# Shaping a nanobody against a BrnT family toxin

The target is a bacterial BrnT family toxin: MDDGSFQWDGDKAARNVAVHGITFETARSVFRDPFALEWTDTREAYGEERYVILGMVENRLLYVVYTLRGEAIRIISARGAEPQERRRYHDDNA

The starting binder is a nanobody: QVQLVESGGALVQPGGSLRLSCAASGFTIRVFAISWYRQAPGKEREWVAAIRSIGGFTSYEDSVKGRFTISRDDARNTVYLQMNSLKPEDTAVYYCARRDAGEGGSDDYWGQGTQVTVSS

Predicted starting complex, target first:
């Protein structure tokens, strides 16, 4: 999928639904959370920067990994936040 | 090195206007959202507004809606806060920030602040 602002691999998106129950269409709404926490994923060493955004979509806190491809955001994975991540989000926004 | 530098704070009369700037370096505002916060003397710091380039999203605290406008210039990597119809209760040090929760609970990035004083 590629609409000029967002893109993703269709097979990865399907696997993400199978594993996490989260569509990348839903995950793109994470960027609407003004209180989202964001950082560079420093675990990756393979030639491109990856980013993490931890934010609310509807009533779910999502952990979304993405990268930049030109002007577009490429979504790589999306999952529900783990308990420690939920505590961090709420503590940082208290 | 991530850095945020605020400017534009001044003394103005009630009803006046100011435009604050937040110049970012070490990261792109195209990816990371920027928020404005303010802290009045004797009060806790409060969120004012946020902007995210991805999705073109802006949001505002209720007491500033309709009076303040947040915007960005991606080419200059700078975020602005246009403040109109200023009131004495808007008096505060204004900070821009990037919210970060990296490994080990990394802290947010803050600028040094710029003083806005609204007084007769």

The site centers on a target strand running from Leu37 to Thr40 and the loop before it, which carries Pro34 and Phe35. Target Phe6, Phe31, Leu68 and Ile73 offer a hydrophobic patch, and a helix presents Arg88. The nanobody meets this surface mainly through its three binding loops, CDR1, CDR2 and CDR3. Numbering is sequential along each chain, with no antibody scheme applied.

Every structure and binding outcome here comes from a prediction model, and none has been measured. Each step mutates the reference, meaning the best design so far, and is compared with it.

## CDR3 along the strand and helix

Step 1 is Ser106Glu. The binder's serine hydrogen-bonds through its backbone to target Arg88. Is the variant predicted to be a stronger binder?

Result: Yes, stronger, and it becomes the reference. Glu106 keeps the backbone bond, while binder Ile54 gains contact with target Leu68 and binder Arg99 bonds to the backbone of target Phe35. A negative charge may suit the arginine's neighborhood, although Glu106 forms no salt bridge.

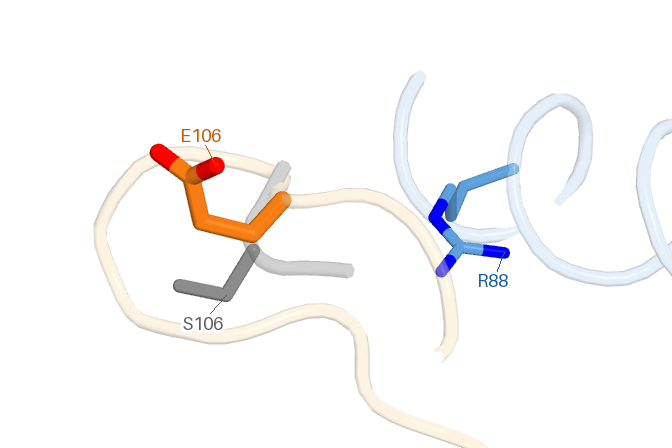
Ser106Glu beside target Arg88, with the old side chain in gray, the new one in orange and the target in blue. Throughout, dashed lines are the polar contacts of just the one model drawn; a bond that most other predictions lack is treated as absent in the text.

Step 2 is Ala101Phe, replacing a small side chain that rests against target Leu37, Trp39 and Arg88. Is the prediction better, worse or a tie?

Result: Worse, so alanine stays. The ring keeps those partners and also reaches target Gln84 and Glu85. Accommodating its bulk may cost more than the extra contact returns.

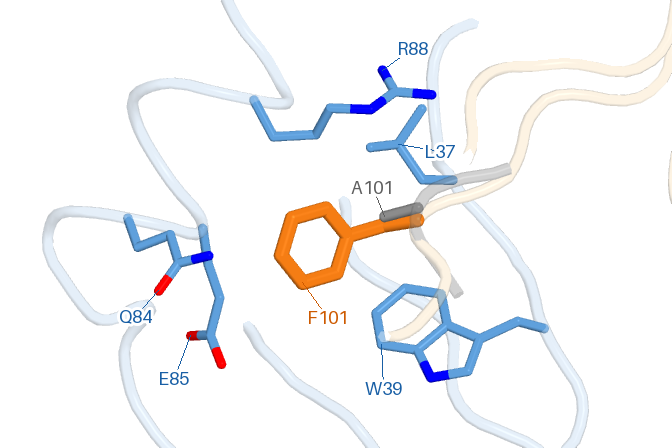
Ala101Phe with target Leu37, Trp39, Gln84, Glu85 and Arg88.

Step 3 is Arg99Tyr. This arginine pairs backbone to backbone with target Glu38, lies against Leu37, and hydrogen-bonds to Asn93 and the Phe35 backbone. It also sits near the like charge of target Arg88. Is the variant predicted to bind more strongly?

Result: No, it appears to bind far more weakly and is dropped. The model cannot place the binder reliably. Arginine's flexible reach and hydrogen bonds probably outweigh any repulsion.

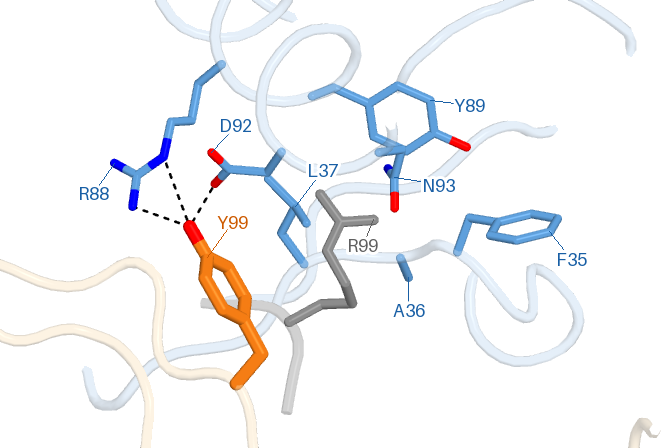
Arg99Tyr with target residues including Phe35, Leu37, Arg88 and Asn93.

## CDR2 at the hydrophobic patch

Step 4 is Gly55Val, where the glycine only grazes target Ile73. Does the model make this a stronger binder?

Result: Yes, stronger, and Val55 joins Glu106 in the reference. The valine settles against target Phe6 and Phe31. Its branched, nonpolar side chain likely shields aromatic surface that glycine cannot cover.

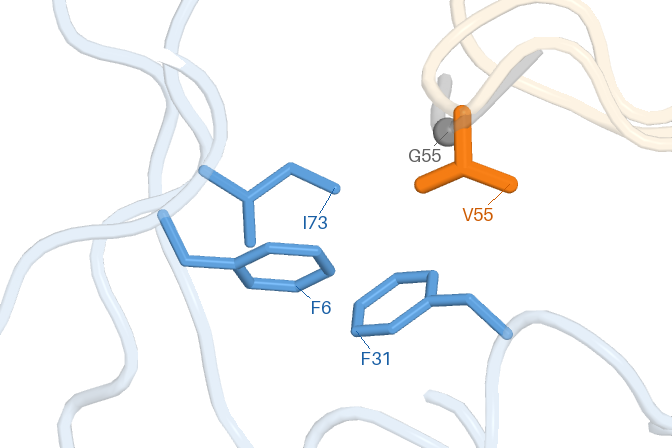
Gly55Val with target Phe6, Phe31 and Ile73.

## The central strand and the Pro34 loop

Step 5 is Ala101Asn + Gly102Thr, in CDR3. The alanine now leans on target Leu37 and Trp39, and the glycine brushes Trp39 and Arg88. Which tag fits the prediction: better, worse or tie?

Result: Worse by a wide margin, and neither mutation is kept. Asn101 retains the packing and hydrogen-bonds to target Arg88, while Thr102 stays peripheral. Binder Asp107 gains a salt bridge to target Arg88, and binder Arg30 bonds to the backbone of target Gly70. These gains do not explain the loss. A polar group on hydrophobic surface or reduced loop flexibility could be responsible, but the pair cannot be separated.

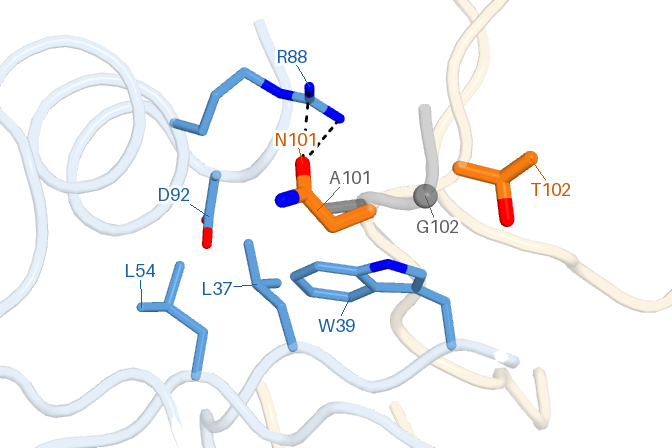
Ala101Asn + Gly102Thr with target residues including Leu37, Trp39 and Arg88.

Step 6 is Ser59His, at a CDR2 serine that touches target Pro34. Is tighter binding predicted?

Result: No, binding appears weaker, and serine stays. Histidine touches the same proline and finds no new partner, so the larger ring may simply fit less comfortably.

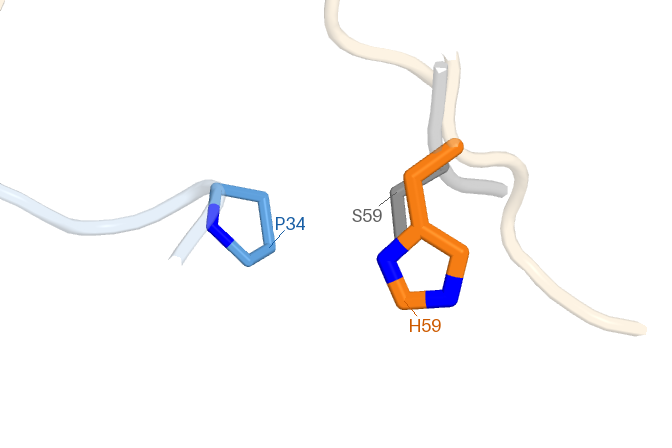
Ser59His beside target Pro34.

Step 7 is Arg99Asn. In the current reference, this CDR3 arginine contacts target Leu37 and bonds to Asn93 and the Glu38 backbone. Is the variant a stronger binder in the model?

Result: No, far weaker, so arginine remains. No dependable bound arrangement emerges. With both an aromatic and a short polar replacement faring badly, the position seems to need arginine's length, its charge or both.

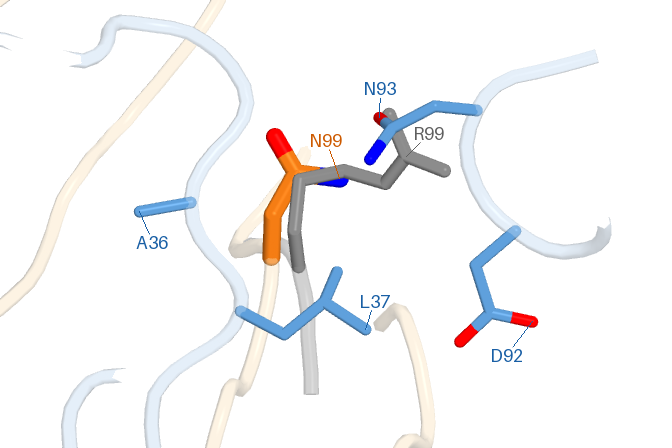
Arg99Asn, laid onto the reference pose, with target Ala36, Leu37, Asp92 and Asn93.

Step 8 is Phe32Ser, in CDR1. The binder's ring nestles against target Glu38, Trp39 and Tyr51. Is the computed outcome better, worse or a tie?

Result: Much worse, and the reference holds. The binder's placement becomes uncertain. A small hydroxyl side chain presumably cannot replace the broad face that phenylalanine offers its aromatic neighbors.

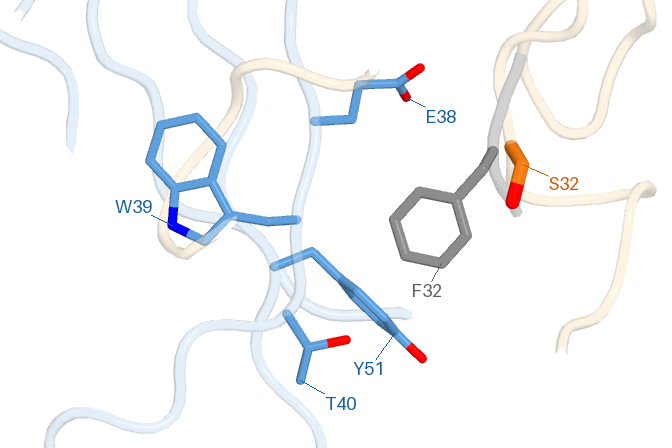
Phe32Ser, laid onto the reference pose, with target Glu38, Trp39, Thr40 and Tyr51.

Step 9 is Phe57Met, changing a CDR2 ring that lies against target Arg32 and Pro34. Is the variant expected to bind more strongly?

Result: No, far more weakly, and Phe57 stays. The model finds no convincing way to seat this variant. Methionine is also hydrophobic, which suggests that shape matters: flat aromatic rings often stack well on proline and arginine.

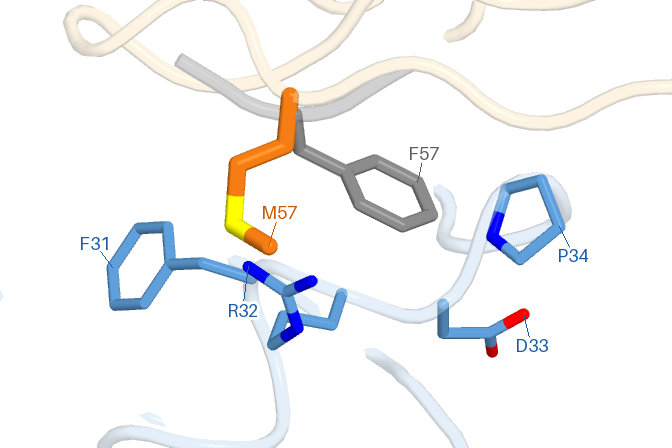
Phe57Met, laid onto the reference pose, with target Phe31 through Pro34.

## The edges of CDR1 and CDR3

Step 10 is Glu103Asp, shortening an acidic CDR3 side chain that rests on target Arg43. Is this a stronger binder by prediction?

Result: No, it binds about as well, and the reference keeps Glu103. Aspartate forms a salt bridge with target Arg43. Such pairs often earn little at the rim of an interface, where water competes for both charges, and that may apply here.

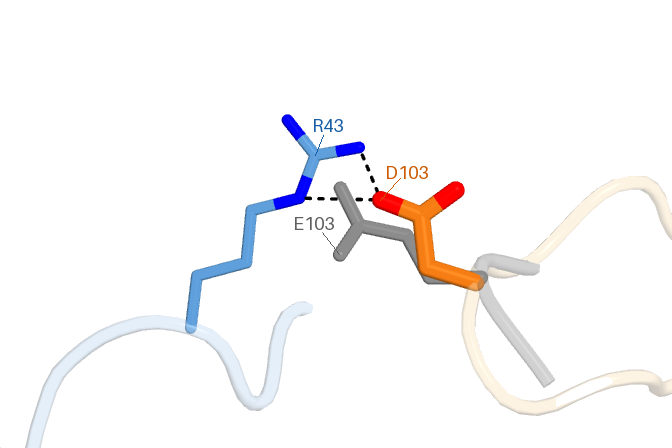
Glu103Asp beside target Arg43.

Step 11 is Thr28Ser + Asp107Tyr. The CDR1 threonine has no lasting contact with the target, and the CDR3 aspartate only skims target Arg88. Does the model rate the pair better, worse or tied?

Result: Better, and both mutations enter the reference. Ser28 still has no steady partner, and Tyr107 only skims the same arginine. The contacts leave the gain unexplained, and neither mutation can claim it alone.

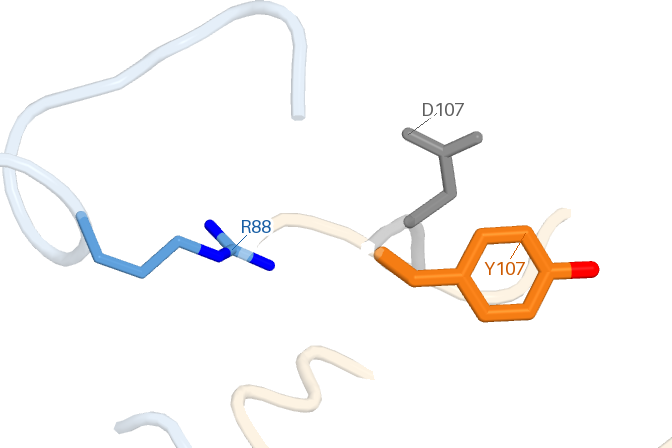
Asp107Tyr beside target Arg88.

Step 12 is Ile29Phe + Glu106Ser. The CDR1 isoleucine makes no consistent target contact, and the glutamate now lightly touches target Arg88 and Ala94. Is the pair predicted to strengthen binding?

Result: No, it appears to weaken it and is discarded. Phe29 finds no steady partner, while Ser106 contacts and hydrogen-bonds to target Arg88. Binder Val31 also gains target Tyr66, and binder Arg98 bonds to the backbone of target Glu38. The decline despite these additions fits the preference for glutamate in step 1, though Phe29 may contribute.

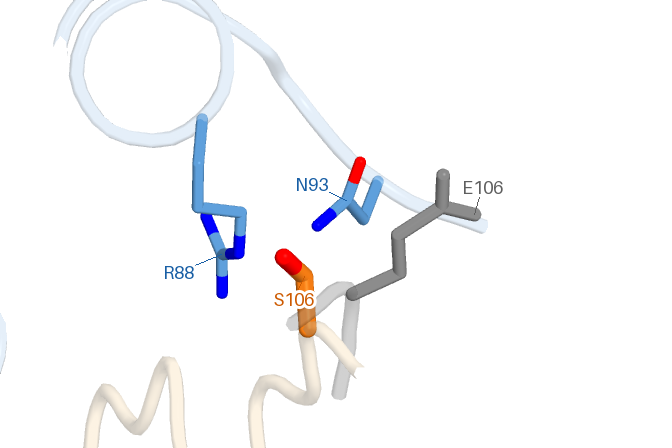
Glu106Ser with target Arg88 and Asn93.

## Around target Phe31, Glu38 and Arg88

Step 13 is Arg52Ile. This CDR2 arginine forms a salt bridge with target Glu38, lies against Phe31, and hydrogen-bonds to the backbones of Phe31 and Asp33. Is the modelled variant a stronger binder?

Result: No, far weaker, so Arg52 stays. Isoleucine touches target Phe31, Arg32 and Pro34 but makes none of the polar links. Binder Val55 also loses target Phe31, and binder Phe57 loses target Pro34. The arginine likely both anchors CDR2 and positions its neighbors.

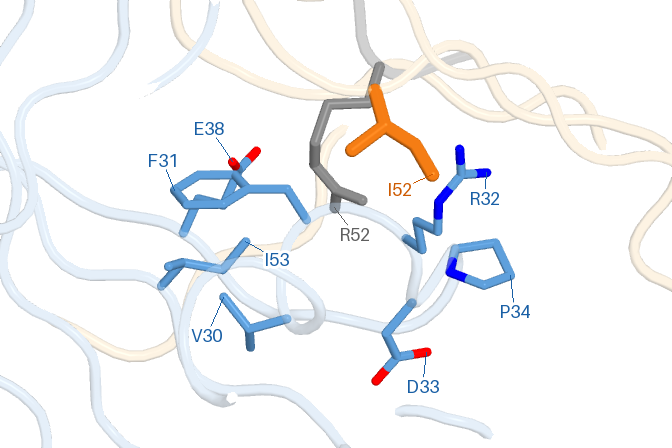
Arg52Ile with target Val30 through Pro34, Glu38 and Ile53.

Step 14 is Gly105Thr + Glu106Thr, in CDR3. The glycine now has no stable target contact, and the glutamate grazes target Arg88 and Ala94. Better, worse or a tie in the prediction?

Result: Far worse, and the reference is unchanged. Thr105 bonds through its backbone to target Arg88, Thr106 bonds to target Arg88 and Asp92, and binder Ala101 adds backbone bonds to target Glu38 and Arg88. However, binder Phe32, Ala33 and Ala50 lose their respective contacts with target Trp39, Glu38 and Pro34. CDR3 seems to gain its new bonds at the expense of the central interface.

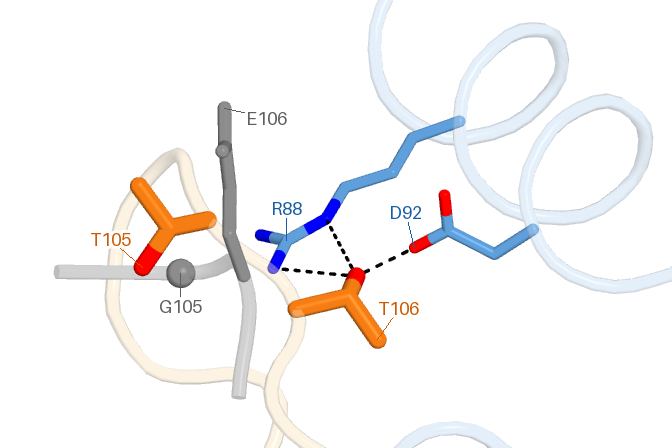
Gly105Thr + Glu106Thr with target Arg88 and Asp92, the old binder laid onto the new pose.

Step 15 is Val55Gly, removing the CDR2 side chain that covers target Phe6 and Phe31. Is stronger binding predicted?

Result: No, it appears far weaker, and valine is retained. Glycine makes no steady contact, and binder Ile54 picks up target Phe31 and Tyr66 without making up the loss. Together with step 4, this supports the value of covering the aromatic patch from position 55.

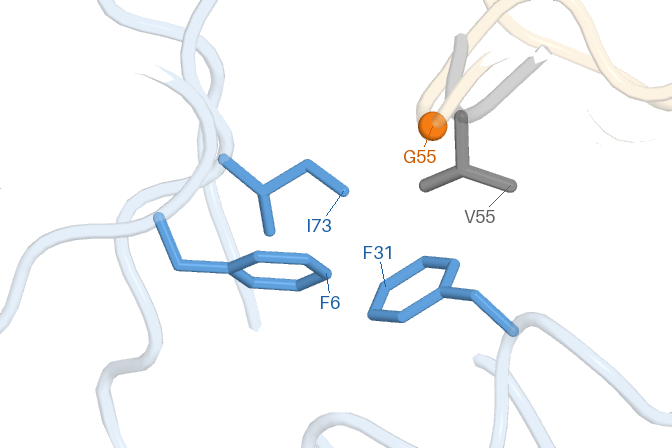
Val55Gly with target Phe6, Phe31 and Ile73.

Step 16 is Arg52Phe + Arg99Tyr. Binder Arg52 links to target Phe31, Asp33 and Glu38. Binder Arg99 now bonds to the backbones of target Phe35, Glu38 and Tyr89 and rests on Phe35 and Leu37. Does the pair give a stronger predicted binder?

Result: No, a far weaker one, and both arginines stay. The modelled complex is too uncertain to read. Aromatic rings probably cannot reproduce these polar networks, but Arg99Tyr alone already causes a large drop in step 3, so the share due to Arg52Phe is unknown.

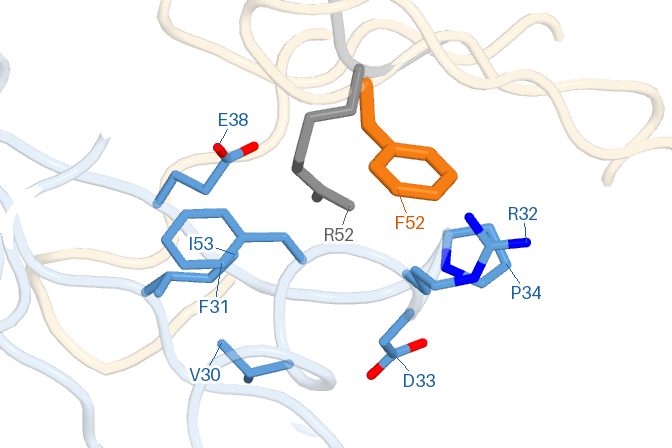
Arg52Phe, laid onto the reference pose, with target Val30 through Pro34, Glu38 and Ile53.

## CDR1 beside the Gly70 loop

Step 17 is Arg30Tyr. The binder's arginine hydrogen-bonds to the backbone of target Gly70. Is the prediction better, worse or a tie?

Result: A tie, so the reference keeps Arg30. Tyrosine gives up that bond and only brushes target Glu71, which suggests the bond contributes little.

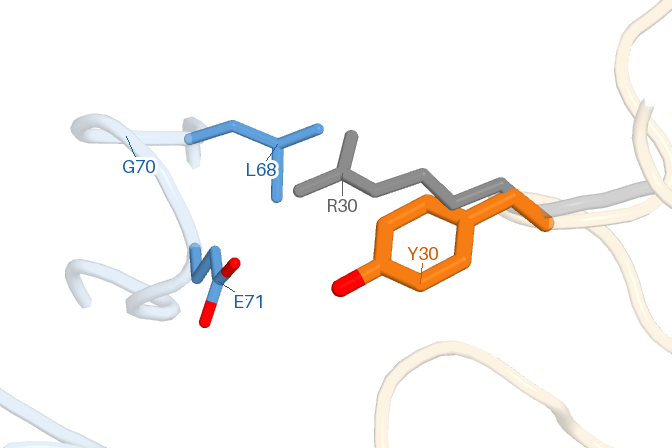
Arg30Tyr with target Leu68, Gly70 and Glu71.

## What this target wants from a binder

The best design carries Thr28Ser + Gly55Val + Ser106Glu + Asp107Tyr. It is predicted to bind far better than the start, and its interface is modelled with confidence.

Its sequence is: QVQLVESGGALVQPGGSLRLSCAASGFSIRVFAISWYRQAPGKEREWVAAIRSIVGFTSYEDSVKGRFTISRDDARNTVYLQMNSLKPEDTAVYYCARRDAGEGGEYDYWGQGTQVTVSS

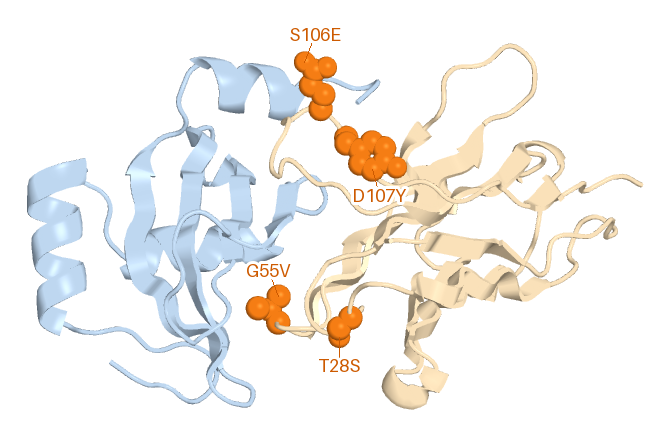
The whole final complex, with the target in pale blue, the binder in pale orange and side chains that differ from the start as orange spheres.

The predictions favor arginine at binder positions 52 and 99. The first ties target Glu38 to the backbone around Phe31 and Asp33, and the second runs along target Phe35 to Glu38. They also favor aromatic rings at binder position 32, against target Trp39 and Tyr51, and at position 57, against target Arg32 and Pro34. A compact hydrophobic residue, valine, suits position 55 over target Phe6 and Phe31.

Around that core, the model prefers the binder's small Ser59 and Ala101 to the larger residues tried, and glutamate to serine at position 106. Binder positions 30 and 103 tolerate the replacements tested, while Ser28 and Tyr107 are supported only as a pair.

The predictions argue against replacing the central arginines or rings, leaving the hydrophobic patch bare, and chasing extra hydrogen bonds to target Arg88. Several variants gain such bonds and still fare worse, so preserving the fit around target Phe31, Pro34, Glu38 and Trp39 comes first.